Designing a minibinder against an HxlR-family regulator

The target was a DNA-binding transcriptional regulator of the HxlR family from Propionibacteriales, or possibly one domain of it. The site was a mostly helical surface that mixed nonpolar and acidic side chains.

Target sequence: MAQPFDVFDPTCPSRELVDHVIDRWGALVVVALLDSPHRFSETARAVGGISDRMLSRTLATLTADGLVTRSEQPGQRVEYSLTSPGRRVATAMEGLVGAIYEVMPDVMAARAQQAPTPVLS

Starting 78-residue minibinder: MSSKEKEVLKEIKELYKKMSERGKRFADFLIRVYEKGELEKAEQVAESMMKYFARQGNKNAELLKEILELIRKLRRSQ

Predicted structure:
Amino acid sequence: MAQPFDVFDPTCPSRELVDHVIDRWGALVVVALLDSPHRFSETARAVGGISDRMLSRTLATLTADGLVTRSEQPGQRVEYSLTSPGRRVATAMEGLVGAIYEVMPDVMAARAQQAPTPVLS
Amino acid sequence: MSSKEKEVLKEIKELYKKMSERGKRFADFLIRVYEKGELEKAEQVAESMMKYFARQGNKNAELLKEILELIRKLRRSQ
Repeated sequence: MAQPFDVFDPTCPSRELVDHVIDRWGALVVVALLDSPHRFSETARAVGGISDRMLSRTLATLTADGLVTRSEQPGQRVEYSLTSPGRRVATAMEGLVGAIYEVMPDVMAARAQQAPTPVLS
Repeated sequence: MSSKEKEVLKEIKELYKKMSERGKRFADFLIRVYEKGELEKAEQVAESMMKYFARQGNKNAELLKEILELIRKLRRSQ
């Protein structure tokens, strides 16, 4: 019988997808594409703080996973967009962004109650 | 919740109905904070979500801005 997917098993193929999407850039890239397809430079600006090298690697990885697709129309500029599976994953990751915003006031309050941050000069 | 807070919540829910599915998912989180009576936190959350959609040029930003202004007006009245 085929093995079930188990994200807690580090050898499972589903764990690889977790690693690709939850890494520093994967989640932000798929979320950026939810609103519309993007050219490479537009994706870089939407994510913010990502290098061109890292964005290229991230897009290649997500494309190989079948979450992102690159348009290949003659005479058209290249754009990146979500596939149907990619949209499902990106929607879940956008849910994480919403939850982060929901809890950030509590997080900021907790951080303010920690030992004072030293002034660095 | 106070009577004013319940009245404003009804207005927030009318704006919610106009949102896309993406906007509704964010507003679900916002409404949870609002329903706890934590209006300062609700204002912070609404502003963050409004700016998130505003960066994208997404129409949900305008609906979230209206919600933000409702919360701000309510807070000034208390």

The binder initially used its second and third helices to cover target residues from E94 to D106, along with target V31 and D35. All structures and outcomes here were computed from predictions of the interface, and none was measured. Each candidate carried one or more mutations in the binder and was compared with the baseline, the best design up to that point.

1. M49→F replaced a helix 3 methionine that rested against target Y101. Predicted binding dropped, and M49 stayed. The phenylalanine touched target G98 as well as Y101, and binder V33 reached target E102, but binder F26 lost its packing on target V97 and Y101. The rigid ring may have made its contacts at F26's expense.

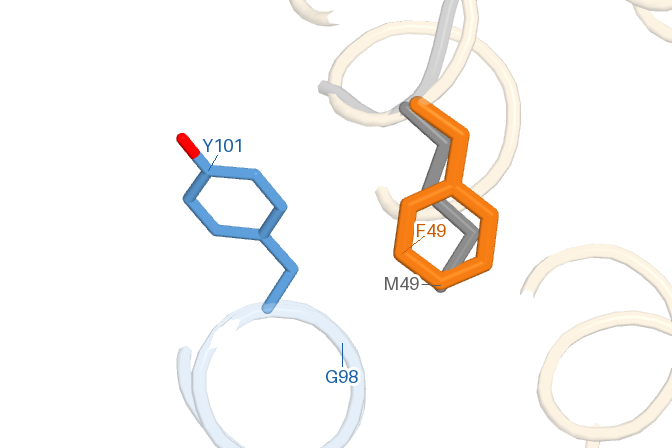
M49→F beside target G98 and Y101, with the old side chain in gray, the new one in orange and target residues in blue. Each close-up shows one of several predicted models, with close polar atoms joined by dashes; some don't hold up in repeat predictions, and the text doesn't count them.

2. R25→D, F26→I and F29→Y changed helix 2. R25 grazed target T91, F26 lay against target E94, V97, G98 and Y101, and F29 covered target G98, A99 and E102. The trio rendered the modelled binder far less potent and was discarded. No reliable pose emerged, so the cause is uncertain, though losing a central ring and adding an acid near an acidic surface are both plausible.

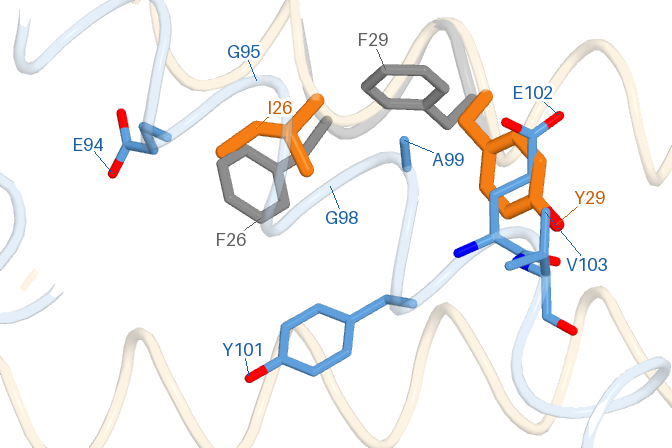
F29→Y and F26→I laid onto the earlier pose, with target E94, G98, Y101 and E102 among the residues drawn.

3. F29→W enlarged the ring covering target G98, A99 and E102. Against the baseline, it sharply lowered predicted affinity and was not kept. Tryptophan still met target G98 and E102 but lost A99, suggesting that its broad, stiff ring fitted this patch poorly.

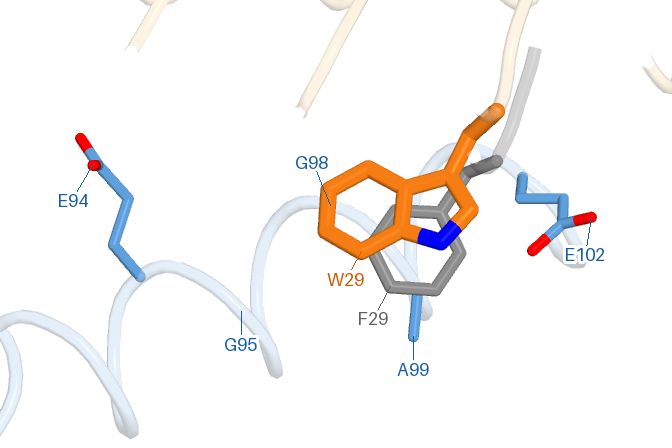
F29→W with target E94, G95, G98, A99 and E102.

4. Q56→F replaced a helix 3 glutamine that leaned on target D35. The predicted outcome was a gain of affinity, and F56 entered the baseline. The ring kept that contact and added target A32, probably burying more nonpolar surface than glutamine could.

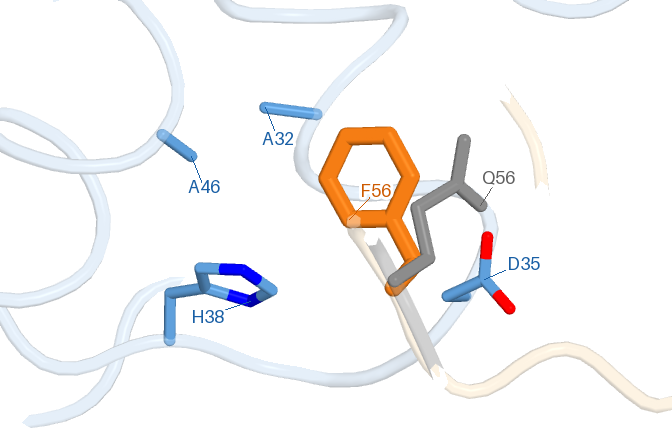
Q56→F with target A32, D35, H38 and A46.

5. V33→N put a polar amide in helix 2, where valine had only brushed target E102. Computed binding fell, so V33 remained. Asparagine made the same faint contact, while binder V45 lost its packing on target Y101 and P105. The effect may have been indirect, through the seating of helix 3.

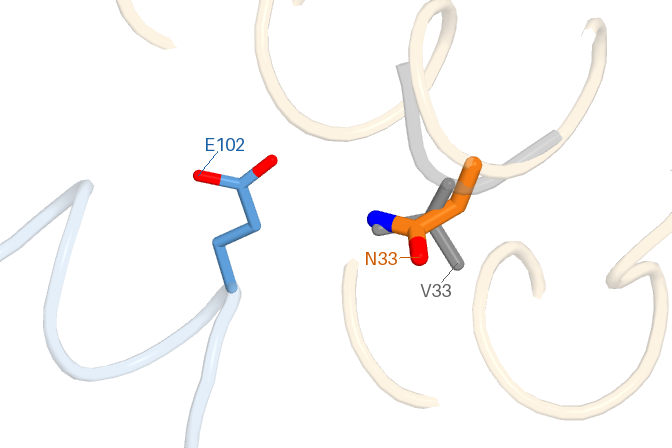
V33→N beside target E102.

6. R25→A, V33→M and F56→S came together. R25 skimmed target T91 and E94, V33 skimmed target E102, and F56 sat on target A32 and D35. The set left the binder much less potent in the prediction and was dropped. A25 had no stable target contact, and M33 stayed marginal. S56 hydrogen-bonded to target D35 but gave up A32, a likely contributor that could not be separated from the other changes.

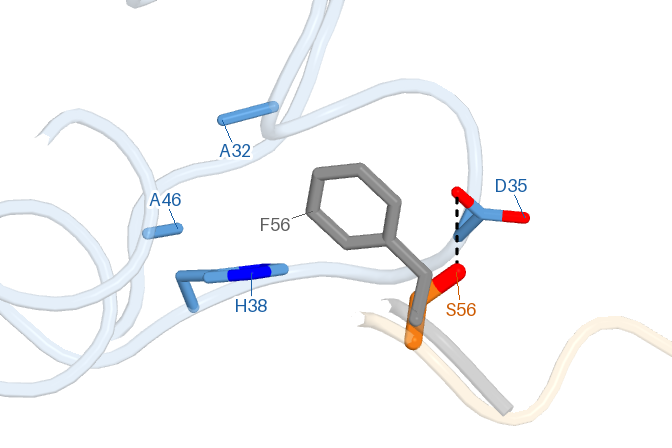
F56→S with target A32, D35, H38 and A46.

7. M49→I, Y52→F and R55→M altered helix 3. M49 touched target G98 and Y101, while Y52 lay against target V31, E94, V97 and Y101 and hydrogen-bonded to E94. R55 hydrogen-bonded to the backbone of target R45 and A46. Predicted affinity fell far below the baseline, which stood. The binder could not be placed with confidence. Removing two hydrogen-bonding groups may have mattered, but no single mutation could be blamed.

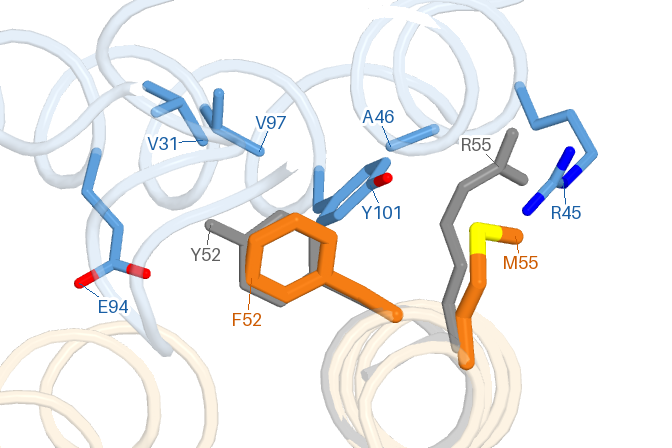
Y52→F and R55→M laid onto the earlier pose, with target V31, R45, A46, E94, V97 and Y101.

8. K17→E reversed a charge in helix 1, at a position with no stable target contact. The prediction was essentially no change in affinity, and K17 was retained. Glutamate did not engage the target either, which probably explains the indifference.

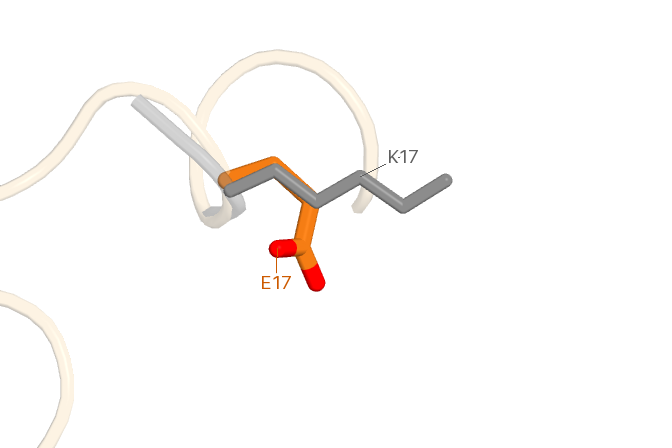
K17→E, with no target residue near enough to draw.

9. E5→A, F29→R and Q44→M spanned three helices. E5 made no lasting target contact, F29 covered target G98, A99 and E102, and Q44 met target P105. Predicted binding rose, and all three were carried forward. R29 kept the ring's contacts, adding a salt bridge to target E102 and a hydrogen bond to the backbone of target G95. M44 still met target P105, and A5 stayed off the interface. Binder R22, V33 and R55 gained packing on target E94, E102 and A46 respectively, while binder F26 lost target V97. Arginine's nonpolar stem and charged tip plausibly suited this patch, though it was never tested alone.

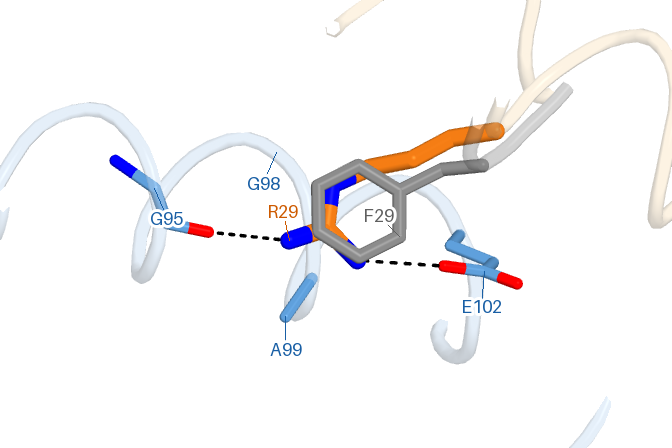
F29→R with target G95, G98, A99 and E102.

10. K13→E swapped the charge of another helix 1 lysine with no regular target partner. It rendered the modelled binder neither more nor less potent and was not adopted. E13 found no partner either, so its charge presumably mattered little to the interface.

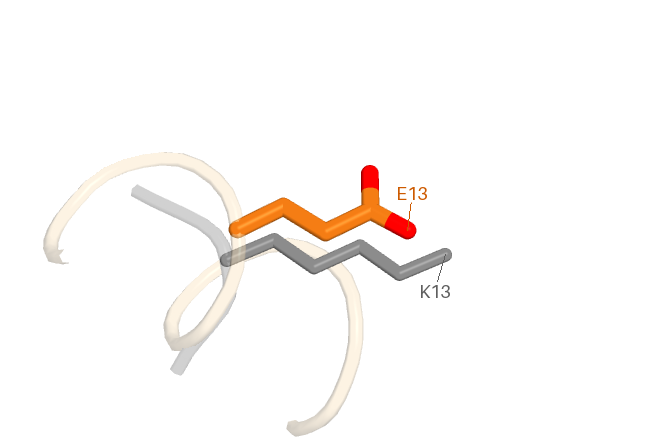
K13→E, with no target residue close enough to show.

11. Y52→I replaced the tyrosine that touched target V31, E94, V97 and Y101 and hydrogen-bonded to E94. It greatly lowered expected affinity relative to the baseline, and Y52 stayed. Isoleucine reached only target Y101, and binder R22 lost its packing on target E94. A short, branched side chain apparently could not replace the ring's reach and its hydroxyl.

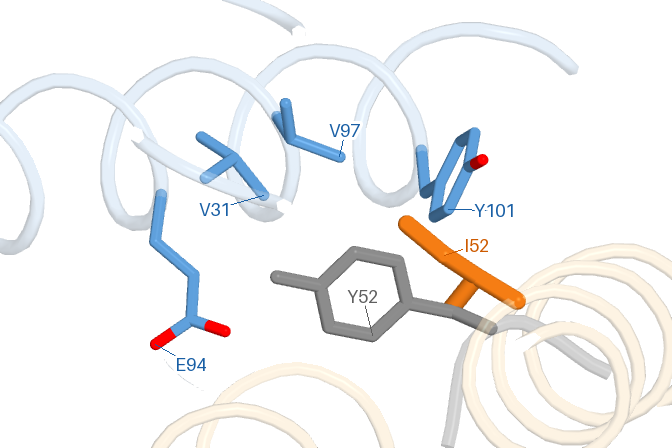
Y52→I with target V31, E94, V97 and Y101.

12. R22→M, R32→Y and M44→R redistributed positive charge. In helix 2, R22 formed salt bridges with target D35 and E94, and R32 with target E102, while M44 in helix 3 rested on target P105. The predicted outcome was a large loss of affinity, and the baseline held. M22 lay against target L34 and E94, while Y32 and R44 only grazed their positions' old partners. Binder Y52 also lost its hydrogen bond to target E94. New contacts, including a bridge from binder R25 to target E94, seemingly could not make up for the missing salt bridges.

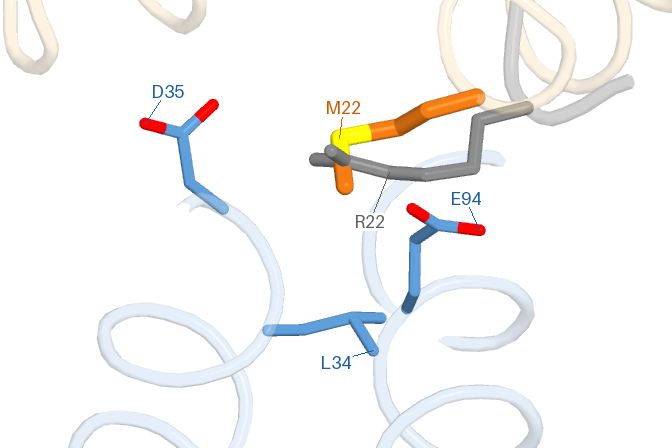
R22→M with target L34, D35 and E94.

13. K36→R exchanged a helix 2 lysine that had no consistent target contact. Computed binding stayed about level, and the baseline was unchanged. Arginine did form a salt bridge with target E102. Perhaps it added little because binder R29 and R32 already paired with that acid.

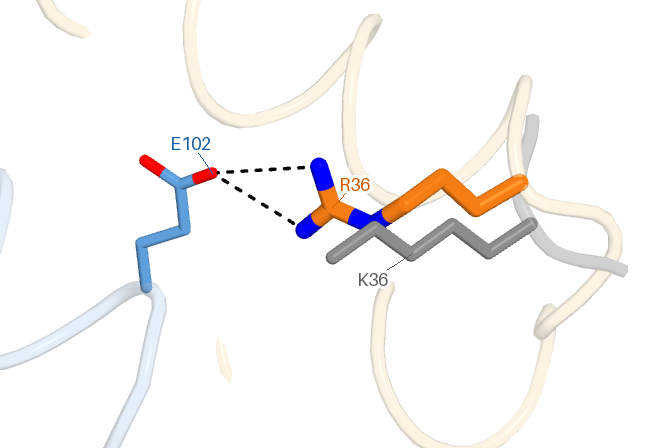
K36→R beside target E102.

14. R22→T, R25→K and R32→M replaced three helix 2 arginines. R22 bridged target D35 and E94, R25 brushed target T91 and E94, and R32 bridged target E102. The combination made the binder far less potent by prediction and was set aside. T22 hydrogen-bonded to target E94, K25 had no stable target contact, and M32 scarcely reached target E102. Binder R29 also lost its bond to target G95. As in candidate 12, the lost salt bridges were the likely cause.

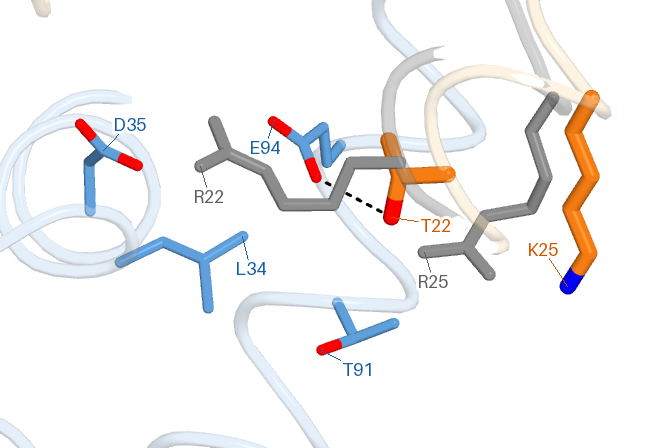
R22→T and R25→K with target L34, D35, T91 and E94.

15. V33→I, Y52→H and F56→Q changed three packing residues. V33 met target E102, Y52 spanned target V31, E94, V97 and Y101, and F56 covered target A32, D35 and A46. Together they lowered predicted affinity from the baseline and were not kept. H52 retained the hydrogen bond to target E94 but packed only against target Y101. Q56 touched only target D35, and I33 just grazed target E102. Thinner nonpolar contact probably accounted for the decline.

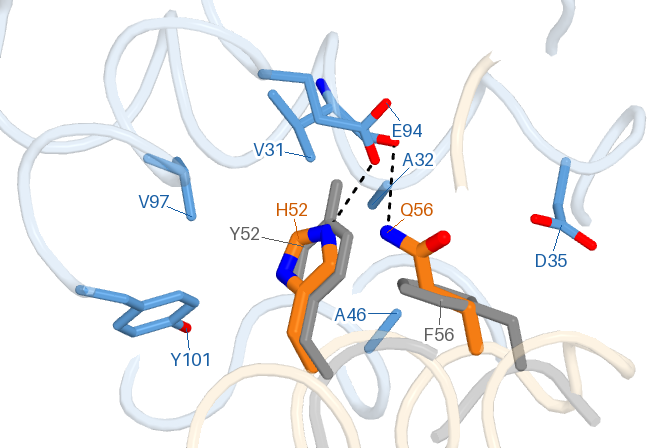
Y52→H and F56→Q with target V31, A32, D35, A46, E94, V97 and Y101.

16. K6→L and Y16→R in helix 1 accompanied K36→R in helix 2. None of the old residues had a persistent target contact. The prediction was a gain of affinity, and all three joined the baseline. R36 now bridged to target D106, while L6 and R16 stayed off the interface. Binder F26 regained target V97, and binder R55 lost its packing on target A46. Since K36→R alone had been neutral, the helix 1 mutations may have shifted how the binder sat, but the contacts do not show how.

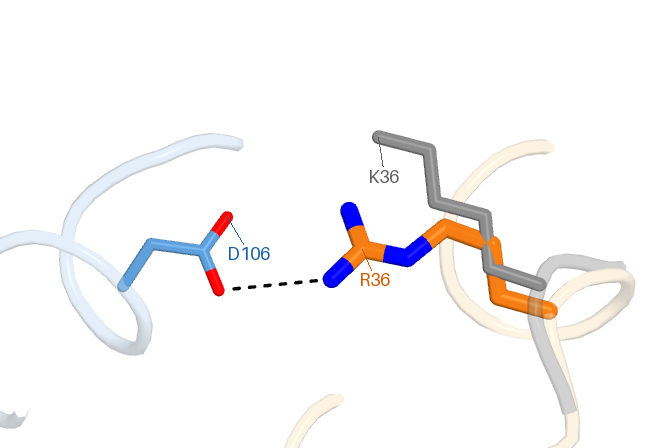
K36→R beside target D106.

17. Y34→F, Y52→H and N58→P were combined. Y34 in helix 2 had no regular target contact, Y52 spanned target V31, E94, V97 and Y101, and loop residue N58 hydrogen-bonded to target D35. Modelled binding dropped, and the baseline stood. H52 again bonded to target E94 but missed V31 and V97, while F34 and P58 made no stable target contact. Binder F26, R36 and M49 lost their interactions with target V97, D106 and Y101 respectively. The smaller ring and the missing loop bond may both have contributed.

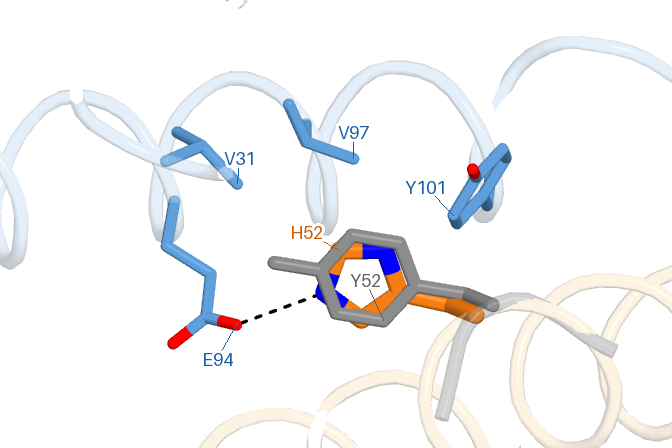
Y52→H with target V31, E94, V97 and Y101.

The best design was candidate 16, predicted to bind far better than the start and modelled with a confident interface. It carried E5→A, K6→L, Y16→R, F29→R, K36→R, Q44→M and Q56→F.

Final sequence: MSSKALEVLKEIKELRKKMSERGKRFADRLIRVYERGELEKAEMVAESMMKYFARFGNKNAELLKEILELIRKLRRSQ

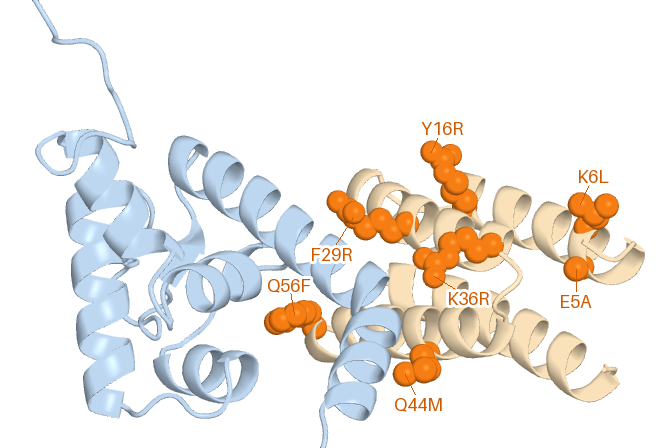
The final complex, with the target in pale blue, the binder in pale orange and side chains that differ from the start as orange spheres.

Against this target, the predictions favored a well-packed, largely nonpolar center. Binder F26 and Y52 covered the surface around target V97 and Y101, supported by binder V45, S48 and M49, and Y52 also hydrogen-bonded to target E94. Phenylalanine at binder position 56 extended the packing to target A32 and was the only mutation shown to help by itself.

Around that center, the predictions favored positive side chains facing the target's acids: binder R22 for target D35 and E94, binder R29 and R32 for target E102, and binder R36 and K41 for target D106. That evidence came mostly from grouped mutations, K41 was never varied, and an extra bridge to target E102 brought no clear gain.

They disfavored tryptophan at binder position 29, asparagine at 33, phenylalanine at 49 and isoleucine at 52, as well as every combination that removed Y52, F56, or both R22 and R32. Charge reversals at binder positions 13 and 17, off the interface, made little predicted difference.